Designing a minibinder for an Acinetobacter baumannii site-specific integrase

The target is a site-specific integrase from Acinetobacter baumannii: MLDREILLKKWLDEYLLANKSNETIYTLKNSLNLFFEYTNLALEEIEASDIRTFIAYRAQNGVGVSPLKKNISAIRTFFHYLTKEKLI

The starting minibinder is: SKEEEELEKFYEEIDKKLEEIEKLAKDFSPEAKKEAENIKNDIVDLIKEIEFEELKYDKLSRELILDLAEYAVKQVKKKGKEEKDKKGKKGKNN

A model of the two together, with the target as the first chain:
């Protein structure tokens, strides 16, 4: 069982160590928190359709293009990290 | 890796193009509508050109970007209609 909050923090800490701005880290964190608030699935249970449904849900609720783009980018980058570290 | 760096540059370019479309939604004009469609087609072309071995989530991201580009163009068209409906016909030409 992967702990979503622990792995999120670990990922964001790498951005901090790479001297990314606090604004960048905050945006990534908020995007993933919105996704985790939307679903209770464990990280290893999340499928492409779950991510697509989340983005569609936010679009249906009037979220604009820029926040949606940030959601997509943050989620892709987080799961890319998990895959690269062989955590999923 | 080198492939990861090129993929990040690819997404950065797409991000800029999405921002351009979003800015056009603030302007009411037929030219903004056409330009937004052109920028969307640029995004489609960029996505067709990607040749890197795909991770599962990179393929998903590209599909979602296409959906987002369509959504962005619809917002430009929607705003253009709303402005026409509110103002009606223009009067005097200046």

All structures and binding changes here are computed predictions, not laboratory measurements.

Problem. In binder helix 3, L68 rests against target V65, L68, K69 and I72. Does the replacement L68D affect binding?

Solution. It seems to: predicted binding weakens, and the mutant cannot be placed reliably on the target. A charged aspartate probably suits this largely nonpolar patch poorly. The starting design remains the parent, the best design so far, from which the next mutant is made.

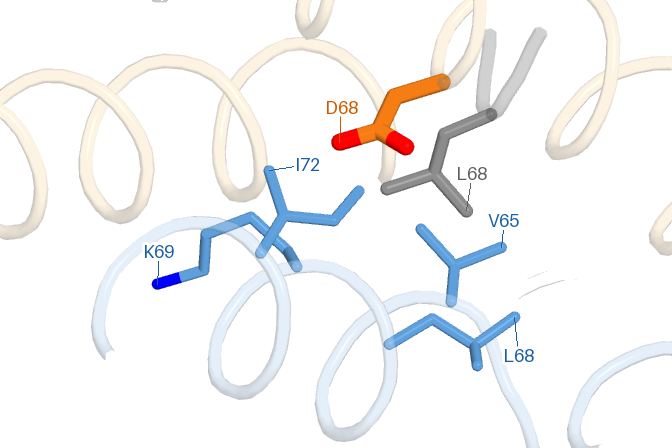
L68D laid onto the parent's pose, with the old side chain gray, the new one orange, and target V65, L68, K69 and I72 blue. In every panel, a dashed line is a polar contact in that particular model; only those that persist from model to model count as bonds in the text.

Problem. Binder F28, in a loop, and K33, in helix 2, have no consistent target contact. Do F28G and K33I together make a better or a worse binder?

Solution. A better one, by prediction, and it becomes the parent. Neither new residue engages the target, though target R76 gains a hydrogen bond from binder S61 and loses its salt bridge to binder D58. The benefit may be indirect and cannot be assigned to either replacement.

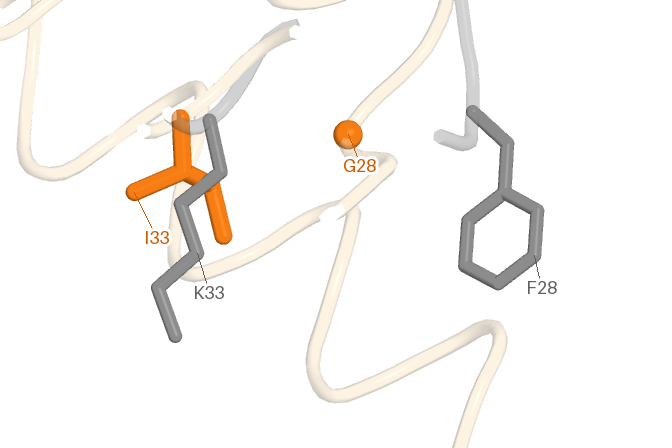
F28G and K33I, with no target residue near enough to draw.

Problem. Binder loop residue L55 grazes target H80. In helix 3, S61 hydrogen-bonds to target R76, and A72 meets target V65. Do L55E, S61V and A72M strengthen or weaken the complex?

Solution. They greatly weaken the modelled complex, leaving its arrangement uncertain, and the parent stays. Losing the serine hydroxyl, adding charge or crowding the alanine's site could each contribute.

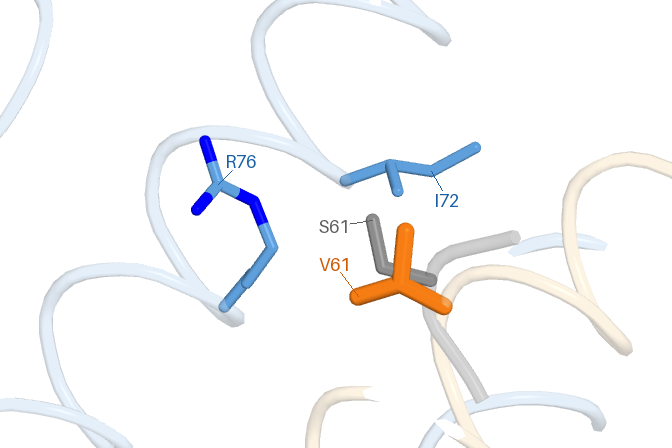
S61V with target I72 and R76.

Problem. Binder E8, in helix 1, makes no lasting target contact. Does E8N improve affinity?

Solution. No, predicted affinity is about level, so the parent is kept. Asparagine finds no partner either, suggesting that the charge here matters little.

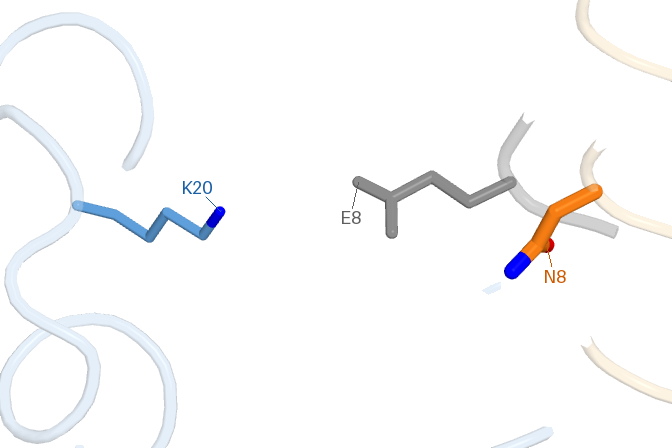
E8N with target K20.

Problem. Binder L7, also in helix 1, has no regular partner on the target. Decide whether L7K affects binding.

Solution. It seems to: predicted binding improves, and L7K is carried forward. The lysine has no regular partner either, but binder Y57 now leans on target R76, while binder E22 stops packing against target S66. Lysine may subtly shift how the binder sits, though the contacts offer no direct explanation.

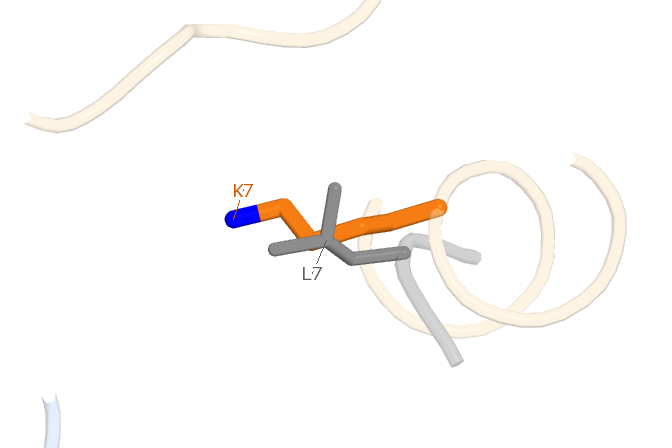
L7K, with no target residue near enough to draw.

Problem. Binder L18, in helix 1, lies against target K69. Is the binder better or worse with L18F?

Solution. Better, in the prediction, and this mutant becomes the parent. Phenylalanine keeps target K69 and also reaches target V65. Its broad ring probably covers the valine and the lysine's hydrocarbon stem more fully than leucine does.

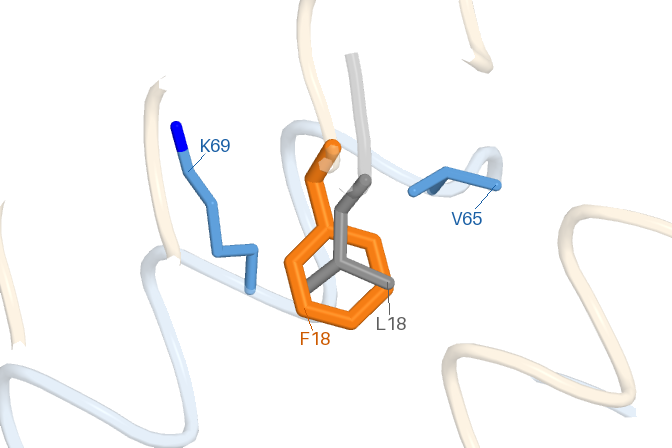
L18F with target V65 and K69.

Problem. In binder helix 3, Y57 touches target I51, R76, F79 and H80, while L68 touches target V65, L68, K69 and I72. Do Y57I and L68I strengthen or weaken the complex?

Solution. They sharply weaken the predicted complex and are dropped. Binder I57 retains only target R76 and F79, and binder I68 only target L68 and I72. Both new side chains are hydrophobic, so reach and shape probably matter at one or both sites.

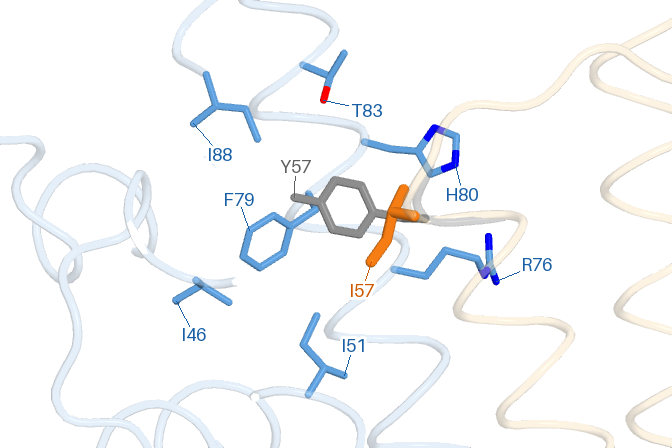
Y57I with target I46, I51, R76, F79, H80, T83 and I88.

Problem. Binder S61 now only brushes target I72 and R76. Would S61M raise affinity?

Solution. No, computed affinity drops, and serine stays. Methionine packs against target R76, but binder Y57 loses that contact and binder F18 loses target V65. Despite gains elsewhere, the longer side chain may disturb the surrounding fit.

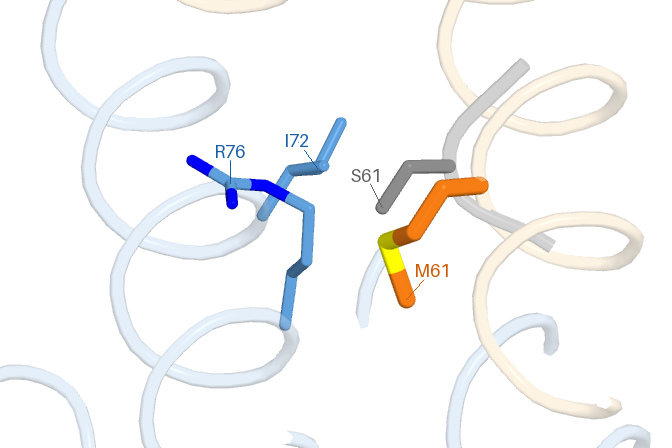
S61M with target I72 and R76.

Problem. Along binder helix 3, K56 forms a salt bridge with target E47, and L60 contacts target A48 and I51. Binder Y71 covers target A59, V65 and L68 and hydrogen-bonds to the backbone of target V63. Do K56R, L60M and Y71T alter binding?

Solution. They appear to: predicted binding is much weaker, so the parent stands. Arginine and methionine preserve their predecessors' contacts, whereas threonine keeps only target V65. Losing the tyrosine's ring and hydrogen bond is the likeliest cause, although no mutant isolates it.

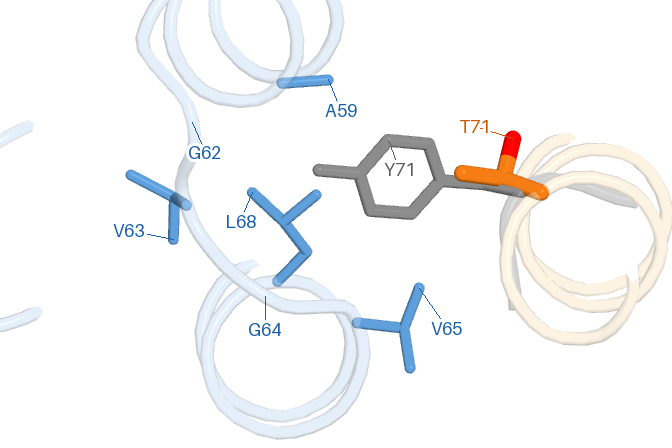
Y71T with target A59, G62, V63, G64, V65 and L68.

Problem. Binder F18 meets target V65 and K69, binder L55 meets target H80, and binder S61 skims target I72 and R76. Assess whether F18L, L55N and S61D give a better or a worse binder.

Solution. A far worse one is predicted, and it is set aside. Leucine loses target V65, and asparagine hardly reaches target H80. Aspartate forms a salt bridge with target R76, but binder Y57 loses target R76 and H80. The new charge pair apparently cannot offset the lost packing.

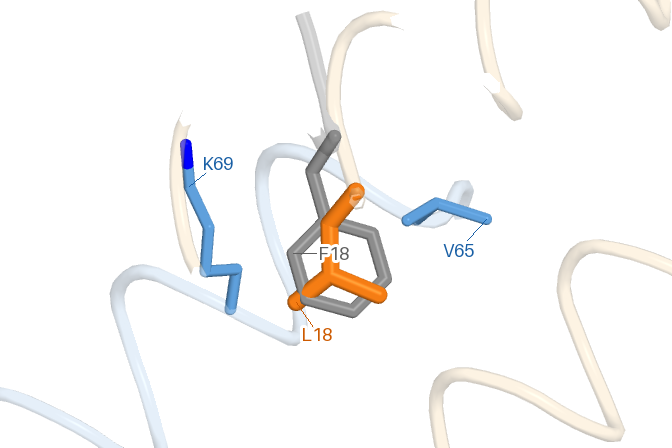
F18L with target V65 and K69.

Problem. Binder E19, in helix 1, has no persistent target contact. Does E19Q strengthen or weaken the complex?

Solution. It weakens the modelled complex, so glutamate is kept. Glutamine also lacks a partner, and the contacts do not explain the result. Loss of longer-range attraction to target K69 is one possibility.

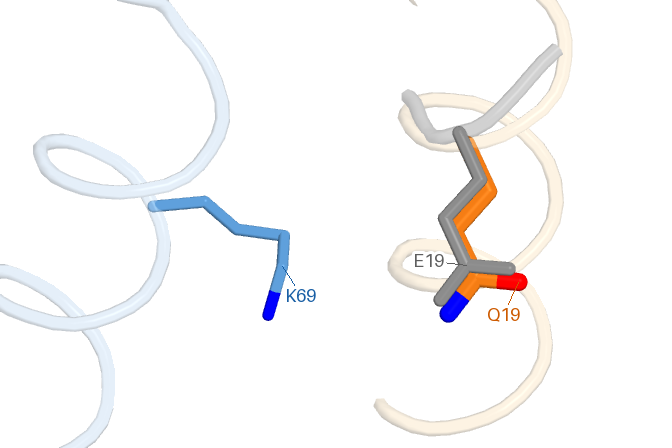
E19Q with target K69.

Problem. Binder E22, in helix 1, touches target S66. In binder helix 3, E63 forms a salt bridge with target R52, and L64 sits against target R52, I55 and I72. Do E22G, E63Q and L64F improve affinity?

Solution. No, predicted affinity falls steeply, and the parent stays. Glycine loses the contact, glutamine merely grazes target R52, and phenylalanine trades target I55 for I51. Lost charge pairing, altered packing and a helix loosened by glycine are all plausible causes.

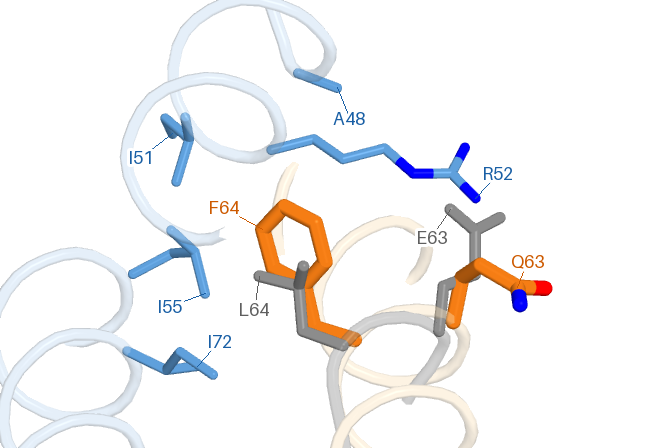
L64F and E63Q with target A48, I51, R52, I55 and I72.

Problem. Binder L60 touches target A48 and I51, binder E63 pairs with target R52, and binder L68 nestles among target V65, L68, K69 and I72. Decide whether L60S, E63L and L68V affect binding.

Solution. They seem to: computed binding weakens greatly, and none is kept. Serine loses target I51, the salt bridge disappears, and valine loses target V65 and K69. Thinner packing and the missing charge may both contribute.

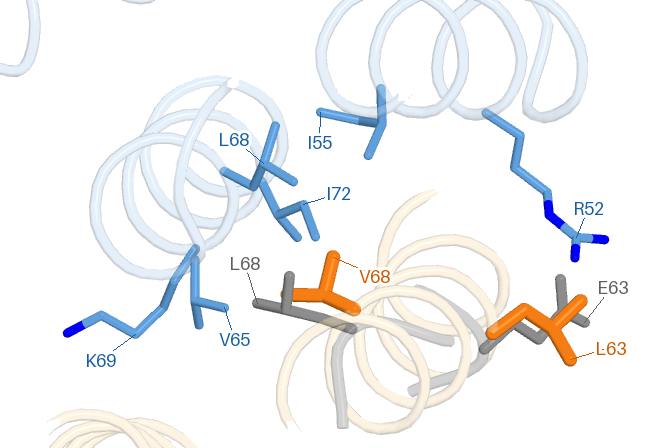
L68V and E63L with target R52, I55, V65, L68, K69 and I72.

Problem. The ring of binder F18 spans target V65 and K69. Does F18S make the binder better or worse?

Solution. Much worse, by prediction, so phenylalanine stays. Serine scarcely reaches target V65, and a new salt bridge between binder E19 and target K69 does not compensate. Since phenylalanine also outperforms leucine, this site probably rewards a large nonpolar surface.

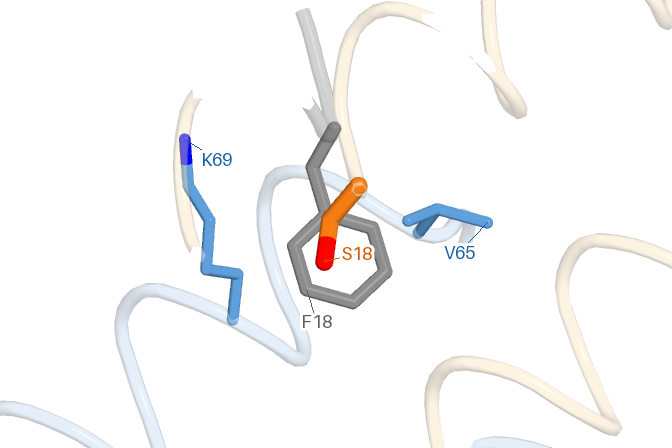
F18S with target V65 and K69.

Problem. Binder E63 pairs its negative charge with target R52. Does E63W strengthen or weaken the complex?

Solution. It severely weakens the predicted complex and is discarded. Tryptophan lies against target A48 and R52, and binder D67 takes up a salt bridge with that arginine, but binder Y57 loses target I51. The cost may come from the lost charge, the added bulk or both.

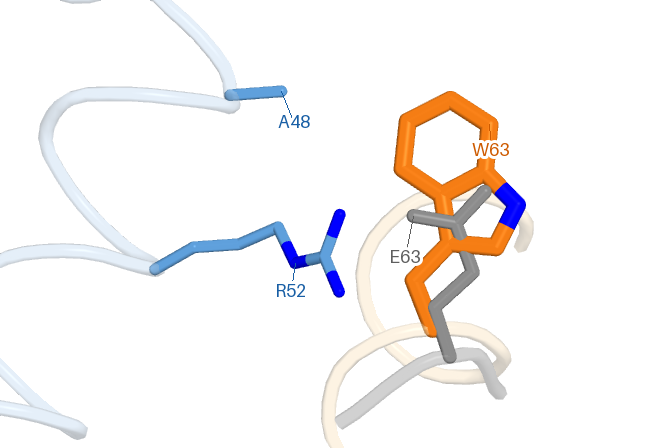
E63W with target A48 and R52.

Problem. Binder F18 contacts target V65 and K69, binder Y57 contacts target I51, R76, F79 and H80, and binder A72 contacts target V65. Would F18L, Y57L and A72M improve affinity?

Solution. No, expected affinity is far lower, and the parent remains. The mutant has no dependable placement from which to read contacts. Removing the aromatic rings may be responsible, as may enlarging the alanine.

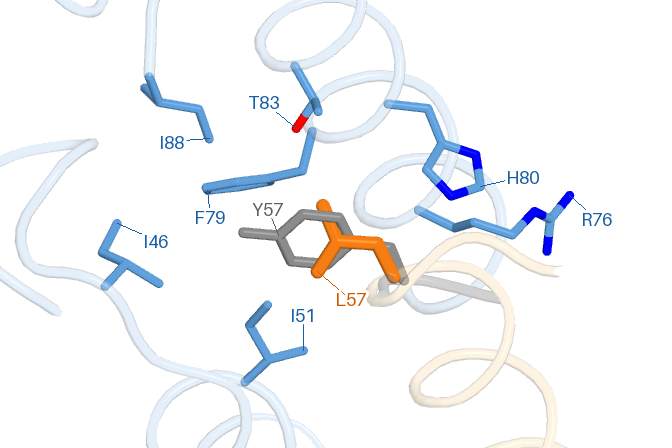
Y57L laid onto the parent's pose, with target I46, I51, R76, F79, H80, T83 and I88.

Problem. In binder helix 3, L60 rests on target A48 and I51, while R62 and E83 have no stable target contact. Do L60V, R62L and E83L affect binding?

Solution. They seem to: predicted binding improves, and the mutant becomes the parent. Valine keeps only target A48, and neither leucine engages the target. The contacts do not account for the gain, and no single replacement can be credited.

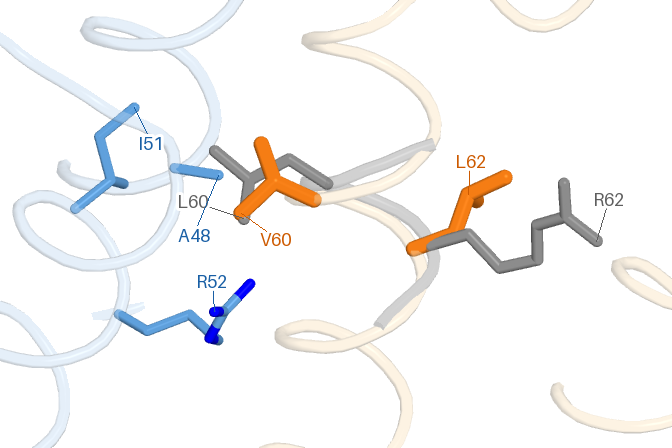
L60V and R62L with target A48, I51 and R52.

Problem. Binder Y11, in helix 1, leans on target R76. Binder Y57 touches target I51, R76, F79, H80 and I88, and binder V60 touches target A48. Do Y11A, Y57W and V60S yield a better or a worse binder?

Solution. A far worse one, as modelled, so the parent is unchanged. Alanine loses target R76, while serine keeps target A48. Tryptophan gains target E47 but gives up target R76, H80 and I88. Reduced packing around the arginine may matter, though the replacements' effects cannot be separated.

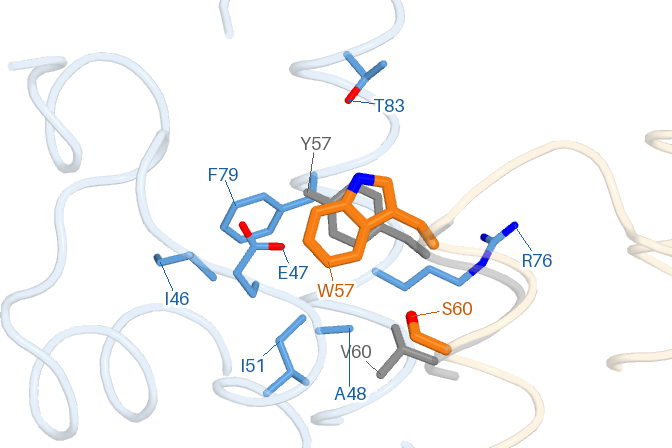
Y57W and V60S with target I46, E47, A48, I51, R76, F79 and T83.

Problem. Binder Y11 packs against target R76. Does Y11M alone strengthen or weaken the complex?

Solution. It weakens the computed complex and is not kept. Residue 11 leaves target R76 and makes a backbone hydrogen bond to target K69. Binder E4 forms a salt bridge with the arginine, but positively charged binder K7 also comes close to it. A ring probably suits the arginine's flat end better than a flexible chain does.

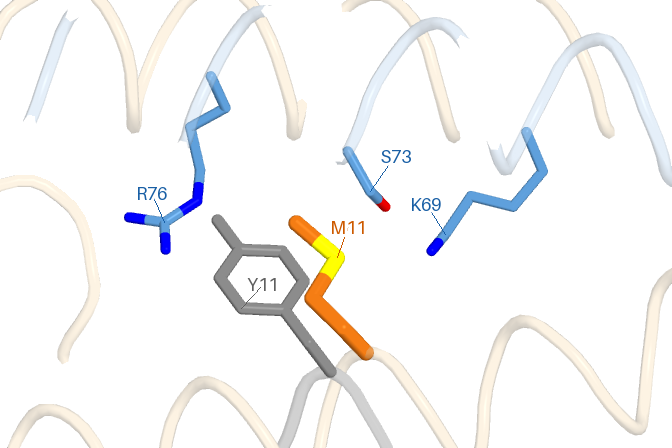
Y11M with target K69, S73 and R76.

The best design carries L7K, L18F, F28G, K33I, L60V, R62L and E83L. It has a confidently modelled interface and is predicted to bind far better than the starting design.

Its sequence is: SKEEEEKEKFYEEIDKKFEEIEKLAKDGSPEAIKEAENIKNDIVDLIKEIEFEELKYDKVSLELILDLAEYAVKQVKKKGKELKDKKGKKGKNN

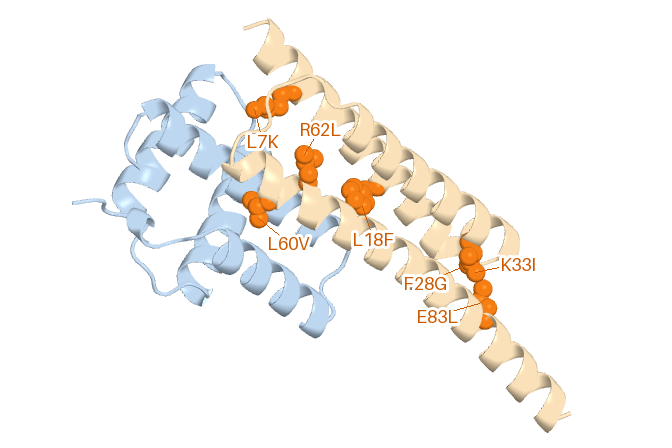
The final complex, with the target pale blue, the binder pale orange and side chains that differ from the start as orange spheres.

The predictions favor a binder whose helix 3 carries a mostly nonpolar interface. They favor Y57 against target I51, R76, F79, H80 and I88, L64 against target R52, I55 and I72, and L68, Y71 and a small A72 around target V65, with Y71 also hydrogen-bonding to the target backbone. Much of this evidence comes from combined replacements. In binder helix 1, single replacements support aromatic rings: Y11 on target R76, and F18 across target V65 and K69.

Around that core, the favored design keeps a small serine at 61, a modest nonpolar residue at 60 and glutamate at 19, and pairs binder D15, K56 and E63 with target K69, E47 and R52, respectively. The predictions argue against placing an acid at binder position 68, adding bulk at 61 or 63, or giving up the interface's aromatic rings, even when a new salt bridge appears in exchange.